# Redesigning a nanobody against a DDE-type integrase/transposase/recombinase

The target is a DDE-type integrase/transposase/recombinase from Actinomycetes.

Target sequence: MHDDPMQREFVTPAPNELWFSDITEHWTGEGKLYLCAVKDVFSNRIVDYSIDAQMTSSLAVSALNNAVLRRRDVAGCALHTDRGSPFRSRELQRALTGHRMTGSIGRDGA

Starting nanobody, numbered sequentially rather than by an antibody scheme: QVQLQESGGGLVQAGGSLRLSCAASGNTDNIDLMGWYRQAPGKEREFVAAILYDGNPAYADSVKGRFTISRDNAKNTVYLQMNSLKPEDTAVYYCASIDGDYWGQGTQVTVSS

Predicted structure:
Amino acid sequence: MHDDPMQREFVTPAPNELWFSDITEHWTGEGKLYLCAVKDVFSNRIVDYSIDAQMTSSLAVSALNNAVLRRRDVAGCALHTDRGSPFRSRELQRALTGHRMTGSIGRDGA
Amino acid sequence: QVQLQESGGGLVQAGGSLRLSCAASGNTDNIDLMGWYRQAPGKEREFVAAILYDGNPAYADSVKGRFTISRDNAKNTVYLQMNSLKPEDTAVYYCASIDGDYWGQGTQVTVSS
């Protein structure tokens, strides 16, 4: 059983301190739709999202950039993600650094 | 559990308009990201539009400028205004709670030429 950080008791005292991101897959016949959402742990609301037919690093970077544009003042915010490959990319790490954010990746149980 | 019920489908002439509605009921904690998909007979289900709880919409390229997604959070209802309809818009339209992975039963839209 994977340790799912979203199922843990995350509590923060203010918005934009800890964000969680996850990618979901929707089966639509012969095609797949990947949705990357960014949630704020403070409110448990989706901050913003991205959608693509391909599960690449750009999917995750687009969701992050959309969320940052929405909230603006995010310096010091941590982004917690699962172990999926779009979240381990250099592109995402560069985007996090550019927004003065930090990243963490959930435990790899597979 | 969320139940989604679509309404507003029907037959319309090319160039016409329809407005679809999707009412969410039950446990509505997982309806932050709502959307519309469509599927014509024998074809793949196609993303049409999505909207976040606070209004941030997204559209497939094939419907941009013609379709508008909106929502009324007090009624837990999502709308799809479809203008300038074309015969290729003919499909069963499904409402979805994208983040909760719930689907409605679908409503038929038929655009005659």

Every structure here is computed, and every outcome comes from comparing predicted interfaces rather than from a measurement.

## D32E and L33F

The first design makes two CDR1 substitutions, D32E and L33F, and is predicted to bind far more weakly than the start. In the starting binder, D32 forms a salt bridge with target R45 and a hydrogen bond to the backbone of target I46, while L33 rests against target L35 and Y49. With both side chains enlarged, the nanobody cannot be placed reliably. Crowding is plausible, but either substitution could be responsible, and neither is kept.

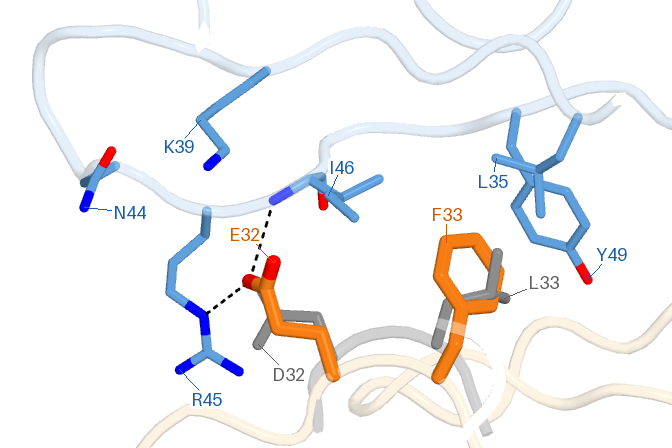
D32E and L33F near target L35, R45, I46 and Y49, with old side chains in gray, new ones in orange and target residues in blue. Each close-up shows one of several predicted models, with close polar atoms joined by dashes; the description keeps to bonds found in a majority of the models.

## L33Y and A58L

Pairing L33Y in CDR1 with A58L in CDR2 is predicted to diminish binding sharply. Both original side chains lean on target Y49, so two bulkier replacements may overfill the space around its ring. The new complex is too uncertain to show whether that happens. The starting sequence stays in place.

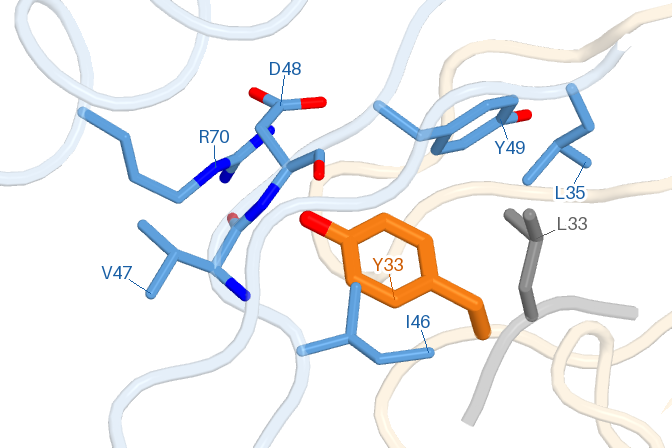
L33Y with target residues including L35, I46 and Y49.

## L33P

With L33P alone, the modelled interaction gets much weaker. No dependable binding arrangement emerges, but this time the loss traces to one position. Proline lacks leucine's reach toward target L35 and Y49, and its ring restricts the backbone, so it may also distort CDR1. Leucine stays.

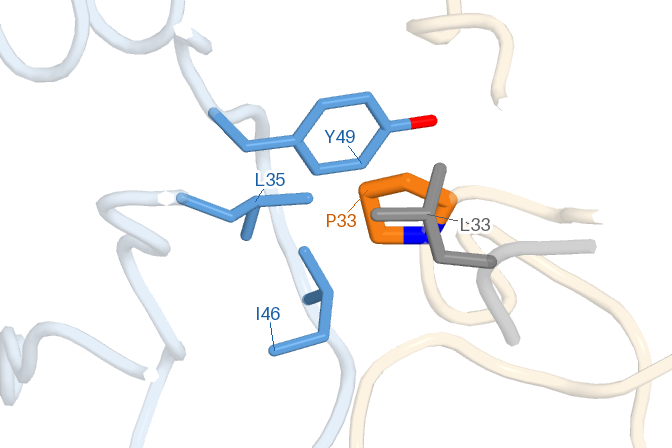
L33P beside target L35, I46 and Y49.

## D101S

D101S, in CDR3, is predicted to boost binding. Neither aspartate nor serine holds a lasting contact with the target, so the effect appears indirect. Elsewhere, binder L33 gains contact with target I46, and framework residue F47 settles against target H26 and T28, while binder D99 comes away from target I46. Removing the charge may let the nanobody seat itself differently. This becomes the best design so far.

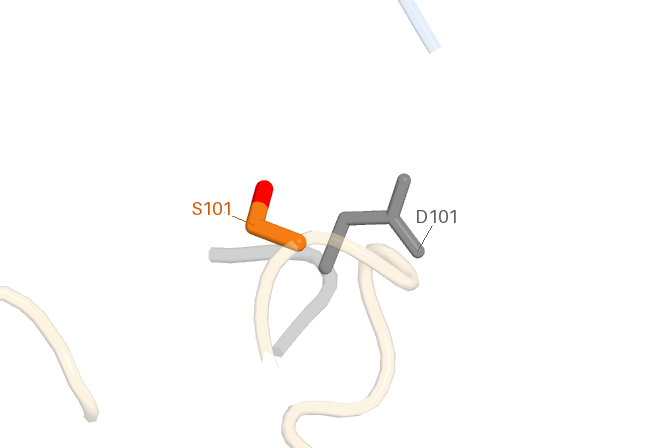
D101S with the old binder laid onto the new pose and no target residue close enough to draw.

## A58G

Adding A58G in CDR2 leaves predicted binding about the same. Alanine touches target Y49 and also hydrogen-bonds to it through the binder's backbone. Glycine gives up the side-chain contact but keeps the bond, which suggests that the methyl group is dispensable. The substitution is not adopted here.

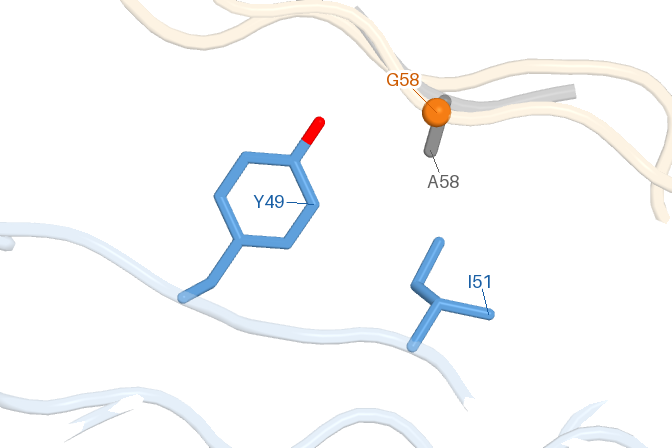
A58G next to target Y49 and I51.

## A50G

A design with A50G, also in CDR2, is predicted to bind more weakly. Alanine and glycine both only graze target Y49, so the contacts do not explain the loss. Glycine's flexibility might loosen this part of the binder. Alanine is retained.

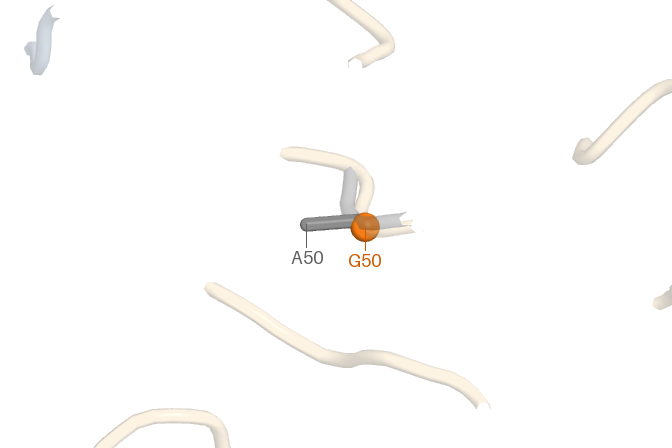
A50G, with no target residue near enough to be drawn.

## L33A

Trimming CDR1 with L33A makes the modelled interaction far weaker. In the best design so far, leucine spans target L35, I46 and Y49, whereas alanine manages only a glancing contact with I46. Binder F47 also loses its hold on target H26 and T28. Together with the proline and aromatic designs, this suggests that the hydrophobic patch suits leucine's particular size and shape. L33A is dropped.

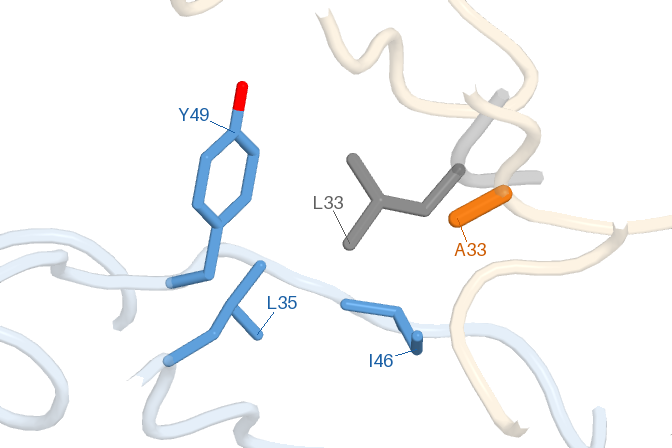
L33A facing target L35, I46 and Y49.

## D99V

The CDR3 substitution D99V is predicted to diminish binding greatly. Aspartate only brushes target M1, and valine makes similarly faint contact with target L35 and I46. The nanobody shifts, however. It gains a few contacts, including binder Y37 against target L33, but binder D32 loses its hydrogen bond to the backbone of target I46, and binder L33 also leaves that residue. The disturbance to CDR1 probably outweighs the gains, and D99 stays.

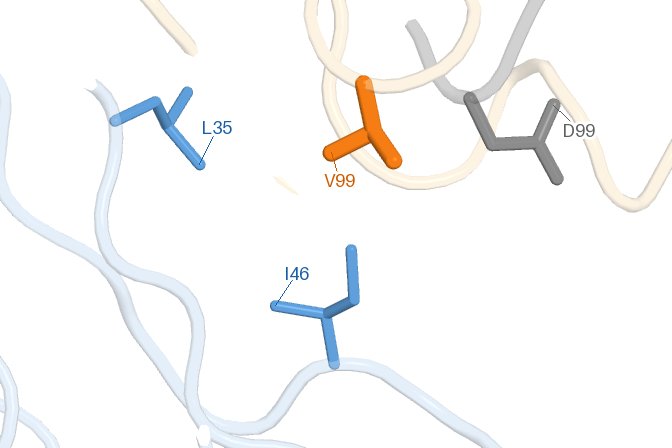
D99V near target L35 and I46.

## N56Q

Lengthening a CDR2 amide with N56Q has no clear effect on predicted binding. Asparagine hydrogen-bonds to target D48 and lies against target Y49. Glutamine loses both contacts but preserves the bond from the binder's backbone to Y49. In this setting, those side-chain contacts seem not to be essential. With nothing gained, asparagine remains.

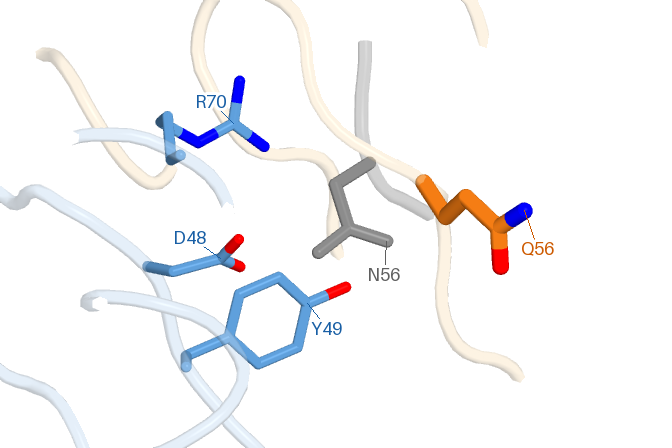
N56Q alongside target D48, Y49 and R70.

## N30R

The modelled interaction is essentially unchanged by N30R in CDR1. Asparagine and arginine each just skim target N44, and the new positive charge finds no partner. The position looks peripheral, and the substitution is not carried forward.

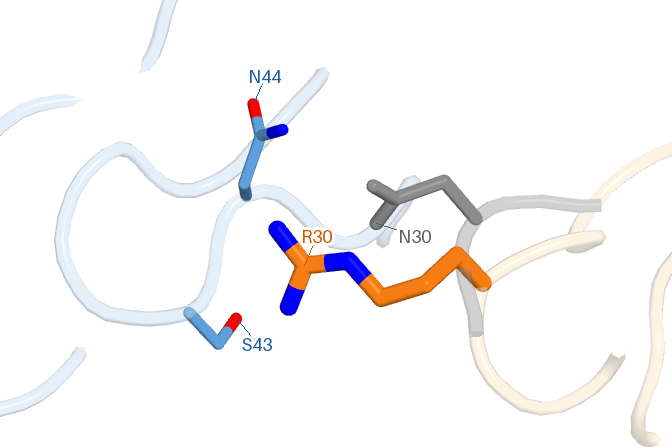
N30R near target S43 and N44.

## D29L and D54E

Combining D29L in CDR1 with D54E in CDR2 gives a design predicted to bind much more weakly. The contacts offer no explanation: binder position 29 stays in marginal contact with target R45, and glutamate at 54 keeps aspartate's salt bridge to target R70. The loss cannot be assigned to either substitution, and both are discarded.

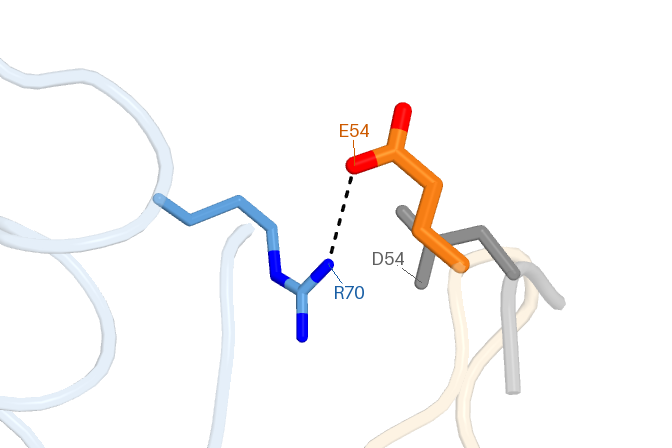
D54E beside target R70.

## D54N and A58G

Together, the CDR2 substitutions D54N and A58G are predicted to boost binding. Binder N54 now lies against target R70 without a salt bridge, and G58 keeps its backbone hydrogen bond to target Y49. Because A58G alone made no clear difference in the same background, D54N is the likelier source of the gain, although the two could cooperate.

Why might giving up a salt bridge help? This loop also faces the acidic target residue D48, and a neutral amide may be easier to accommodate there. The design with both substitutions is now the best so far.

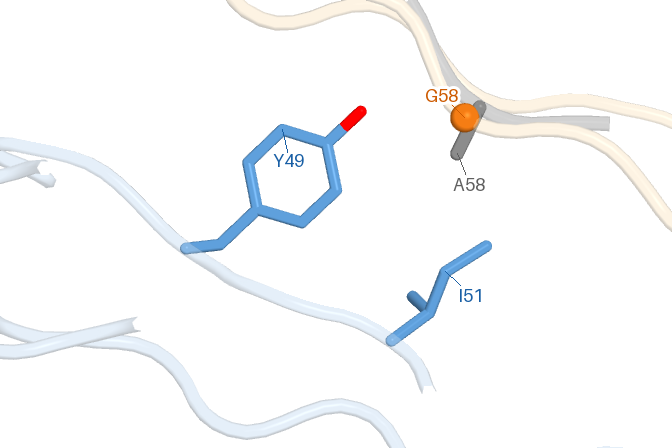
A58G with target Y49 and I51.

## N56Y

Placing an aromatic ring in CDR2 with N56Y greatly weakens the modelled interaction. Tyrosine keeps both the backbone hydrogen bond and the side-chain contact with target Y49, but loses the bond to target D48. Glutamine lost that bond without penalty in an earlier background, so the missing bond may not be the whole story. The ring's bulk is a plausible cause. N56 is kept.

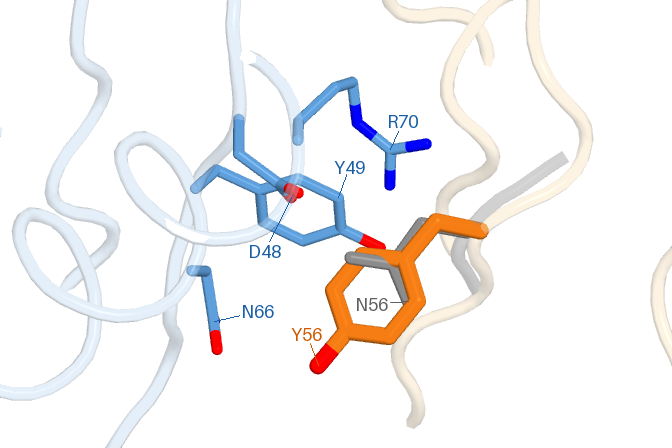
N56Y among target D48, Y49, N66 and R70.

## D29H and L52D

With D29H in CDR1 and L52D in CDR2, the nanobody is predicted to bind far more weakly. Position 29 hardly reaches target R45 before or after. Binder L52, by contrast, nestles against target I46, D48 and Y49, and aspartate keeps only the packing with Y49 while bringing a negative charge close to D48. Binder D32 and N56 also lose hydrogen bonds to target I46 and D48, respectively.

Charge repulsion and lost hydrophobic contact are a reasonable explanation, though a contribution from D29H cannot be excluded. Neither substitution is retained.

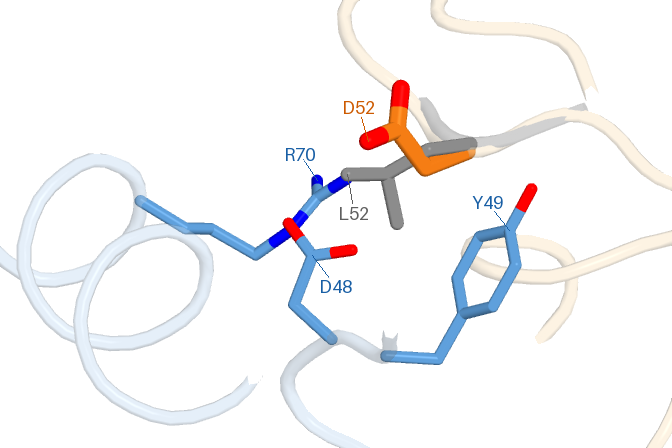
L52D near target D48, Y49 and R70, with the old binder laid onto the new pose.

## Y53D

A design carrying Y53D in CDR2 is predicted to bind more tightly. Tyrosine makes only light contact with target R45, whereas aspartate forms salt bridges with both R45 and R70. A carboxylate seems well matched to this pair of positive charges.

Binder D32 gives up its own salt bridge to target R45, but new hydrogen bonds appear: from the backbones of binder D29 and A50 to target R45 and Y49, respectively, and from binder N54 to target D48. Y53D joins the best design so far.

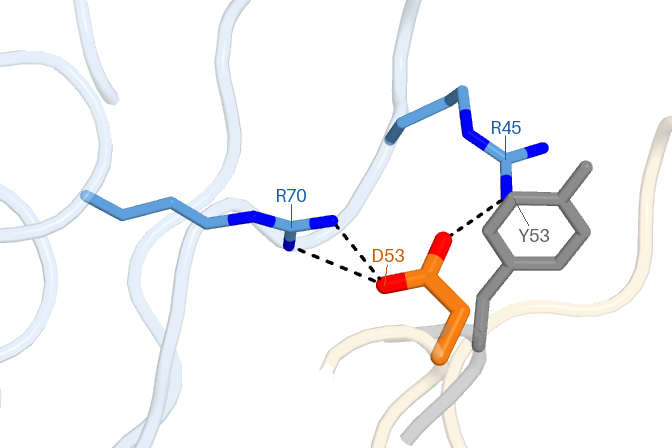
Y53D with target R45 and R70.

## D53Q

The modelled interaction gets weaker when D53Q replaces the new aspartate. Glutamine can hydrogen-bond to target R45, but it has no charge to pair with either arginine. Binder D32 recovers its salt bridge to target R45, apparently without making up the difference. Aspartate stays.

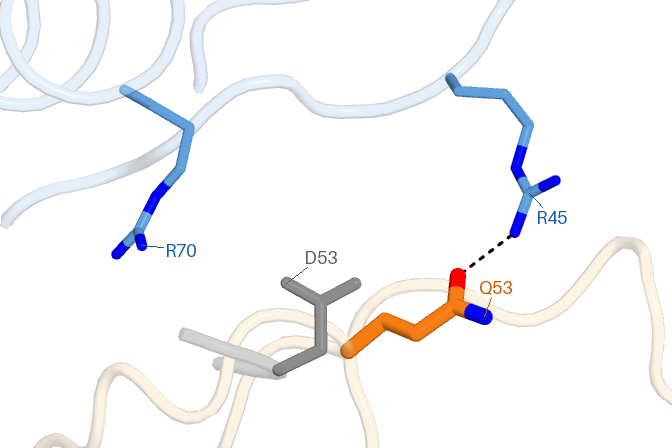
D53Q beside target R45 and R70.

## I98Q

I98Q, in CDR3, is predicted to diminish binding. Isoleucine sits loosely by target H26 and L35, while glutamine forms a hydrogen bond to target T24. Meanwhile, binder D53 loses its salt bridge to target R70. The new bond may not repay that loss or the cost of drawing an amide out of water. The substitution is left out.

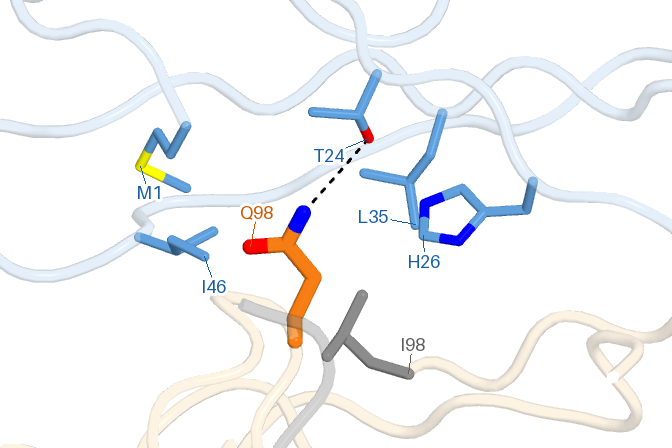
I98Q with target residues including T24, H26 and L35.

## D53T

With D53T in CDR2, the design is predicted to bind more weakly. Threonine scarcely reaches target R45 and forms neither of aspartate's salt bridges, and binder D32 again pairs with that arginine. Tyrosine, glutamine and threonine all fall short of aspartate, which suggests that this position benefits from negative charge more than from polarity alone. D53 is retained.

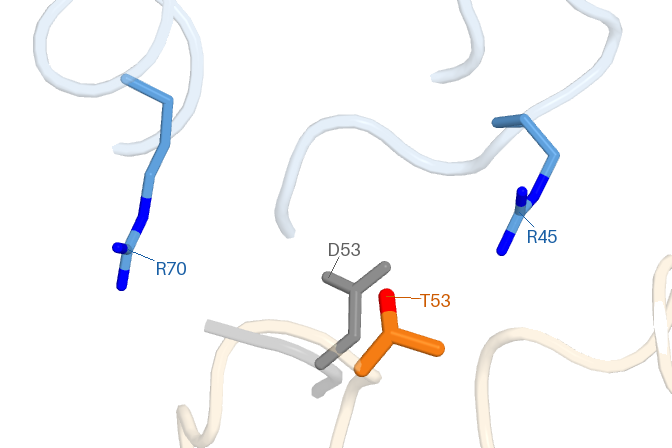
D53T facing target R45 and R70.

## N56G

Removing a CDR2 side chain with N56G weakens the modelled interaction. The backbone hydrogen bond to target Y49 survives, but the side-chain contacts with target D48 and Y49 disappear. The neighbors change too: binder D53 loses its salt bridge to target R70, and binder N54 loses its bond to target D48, although its backbone gains one to R70. Since glutamine was tolerated earlier, glycine may simply leave the loop too flexible. It is not kept.

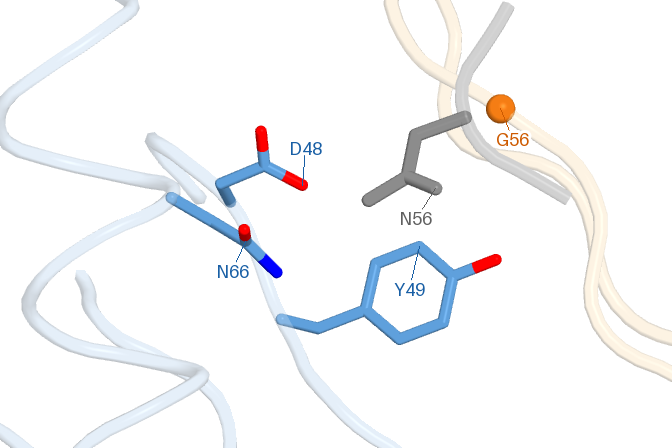
N56G near target D48, Y49 and N66.

## The final design: Y53D, D54N, A58G and D101S

The best design overall carries Y53D, D54N, A58G and D101S. It is predicted to bind far more tightly than the starting nanobody, and its interface is modelled with confidence.

Final sequence: QVQLQESGGGLVQAGGSLRLSCAASGNTDNIDLMGWYRQAPGKEREFVAAILDNGNPGYADSVKGRFTISRDNAKNTVYLQMNSLKPEDTAVYYCASIDGSYWGQGTQVTVSS

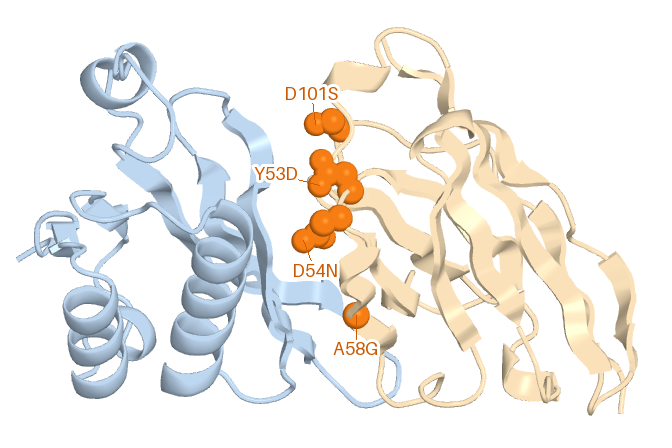
The whole final complex, with the target in pale blue, the binder in pale orange and the side chains that differ from the start as orange spheres.

## What this target wants from a binder

The predictions favor a hydrophobic center, with binder leucines at 33 and 52 covering the patch formed by target L35, I46 and Y49. Binder D32 adds a hydrogen bond to the backbone of target I46, and the binder's backbone at 50, 56 and 58 bonds to target Y49. The framework contributes as well, notably through aromatic F47 against target H26, T28 and L33, although no framework position was varied.

Around that center, the predictions favor precisely placed charge. On the binder, that means aspartate at 53 to reach target R45 and R70, a neutral asparagine at 54, and an amide at 56 beside target D48. Alanine or glycine serves at 58, while alanine is preferred to glycine at 50, and serine to aspartate at 101.

The changes to avoid, by these predictions, are alanine or proline at binder position 33, a neutral residue at 53, tyrosine or glycine at 56, glutamine at 98 and valine at 99. Aromatics at 33, an acid at 52, longer acids at 32 or 54, leucine at 58 and replacements for D29 also deserve caution, though each was tested only alongside another substitution.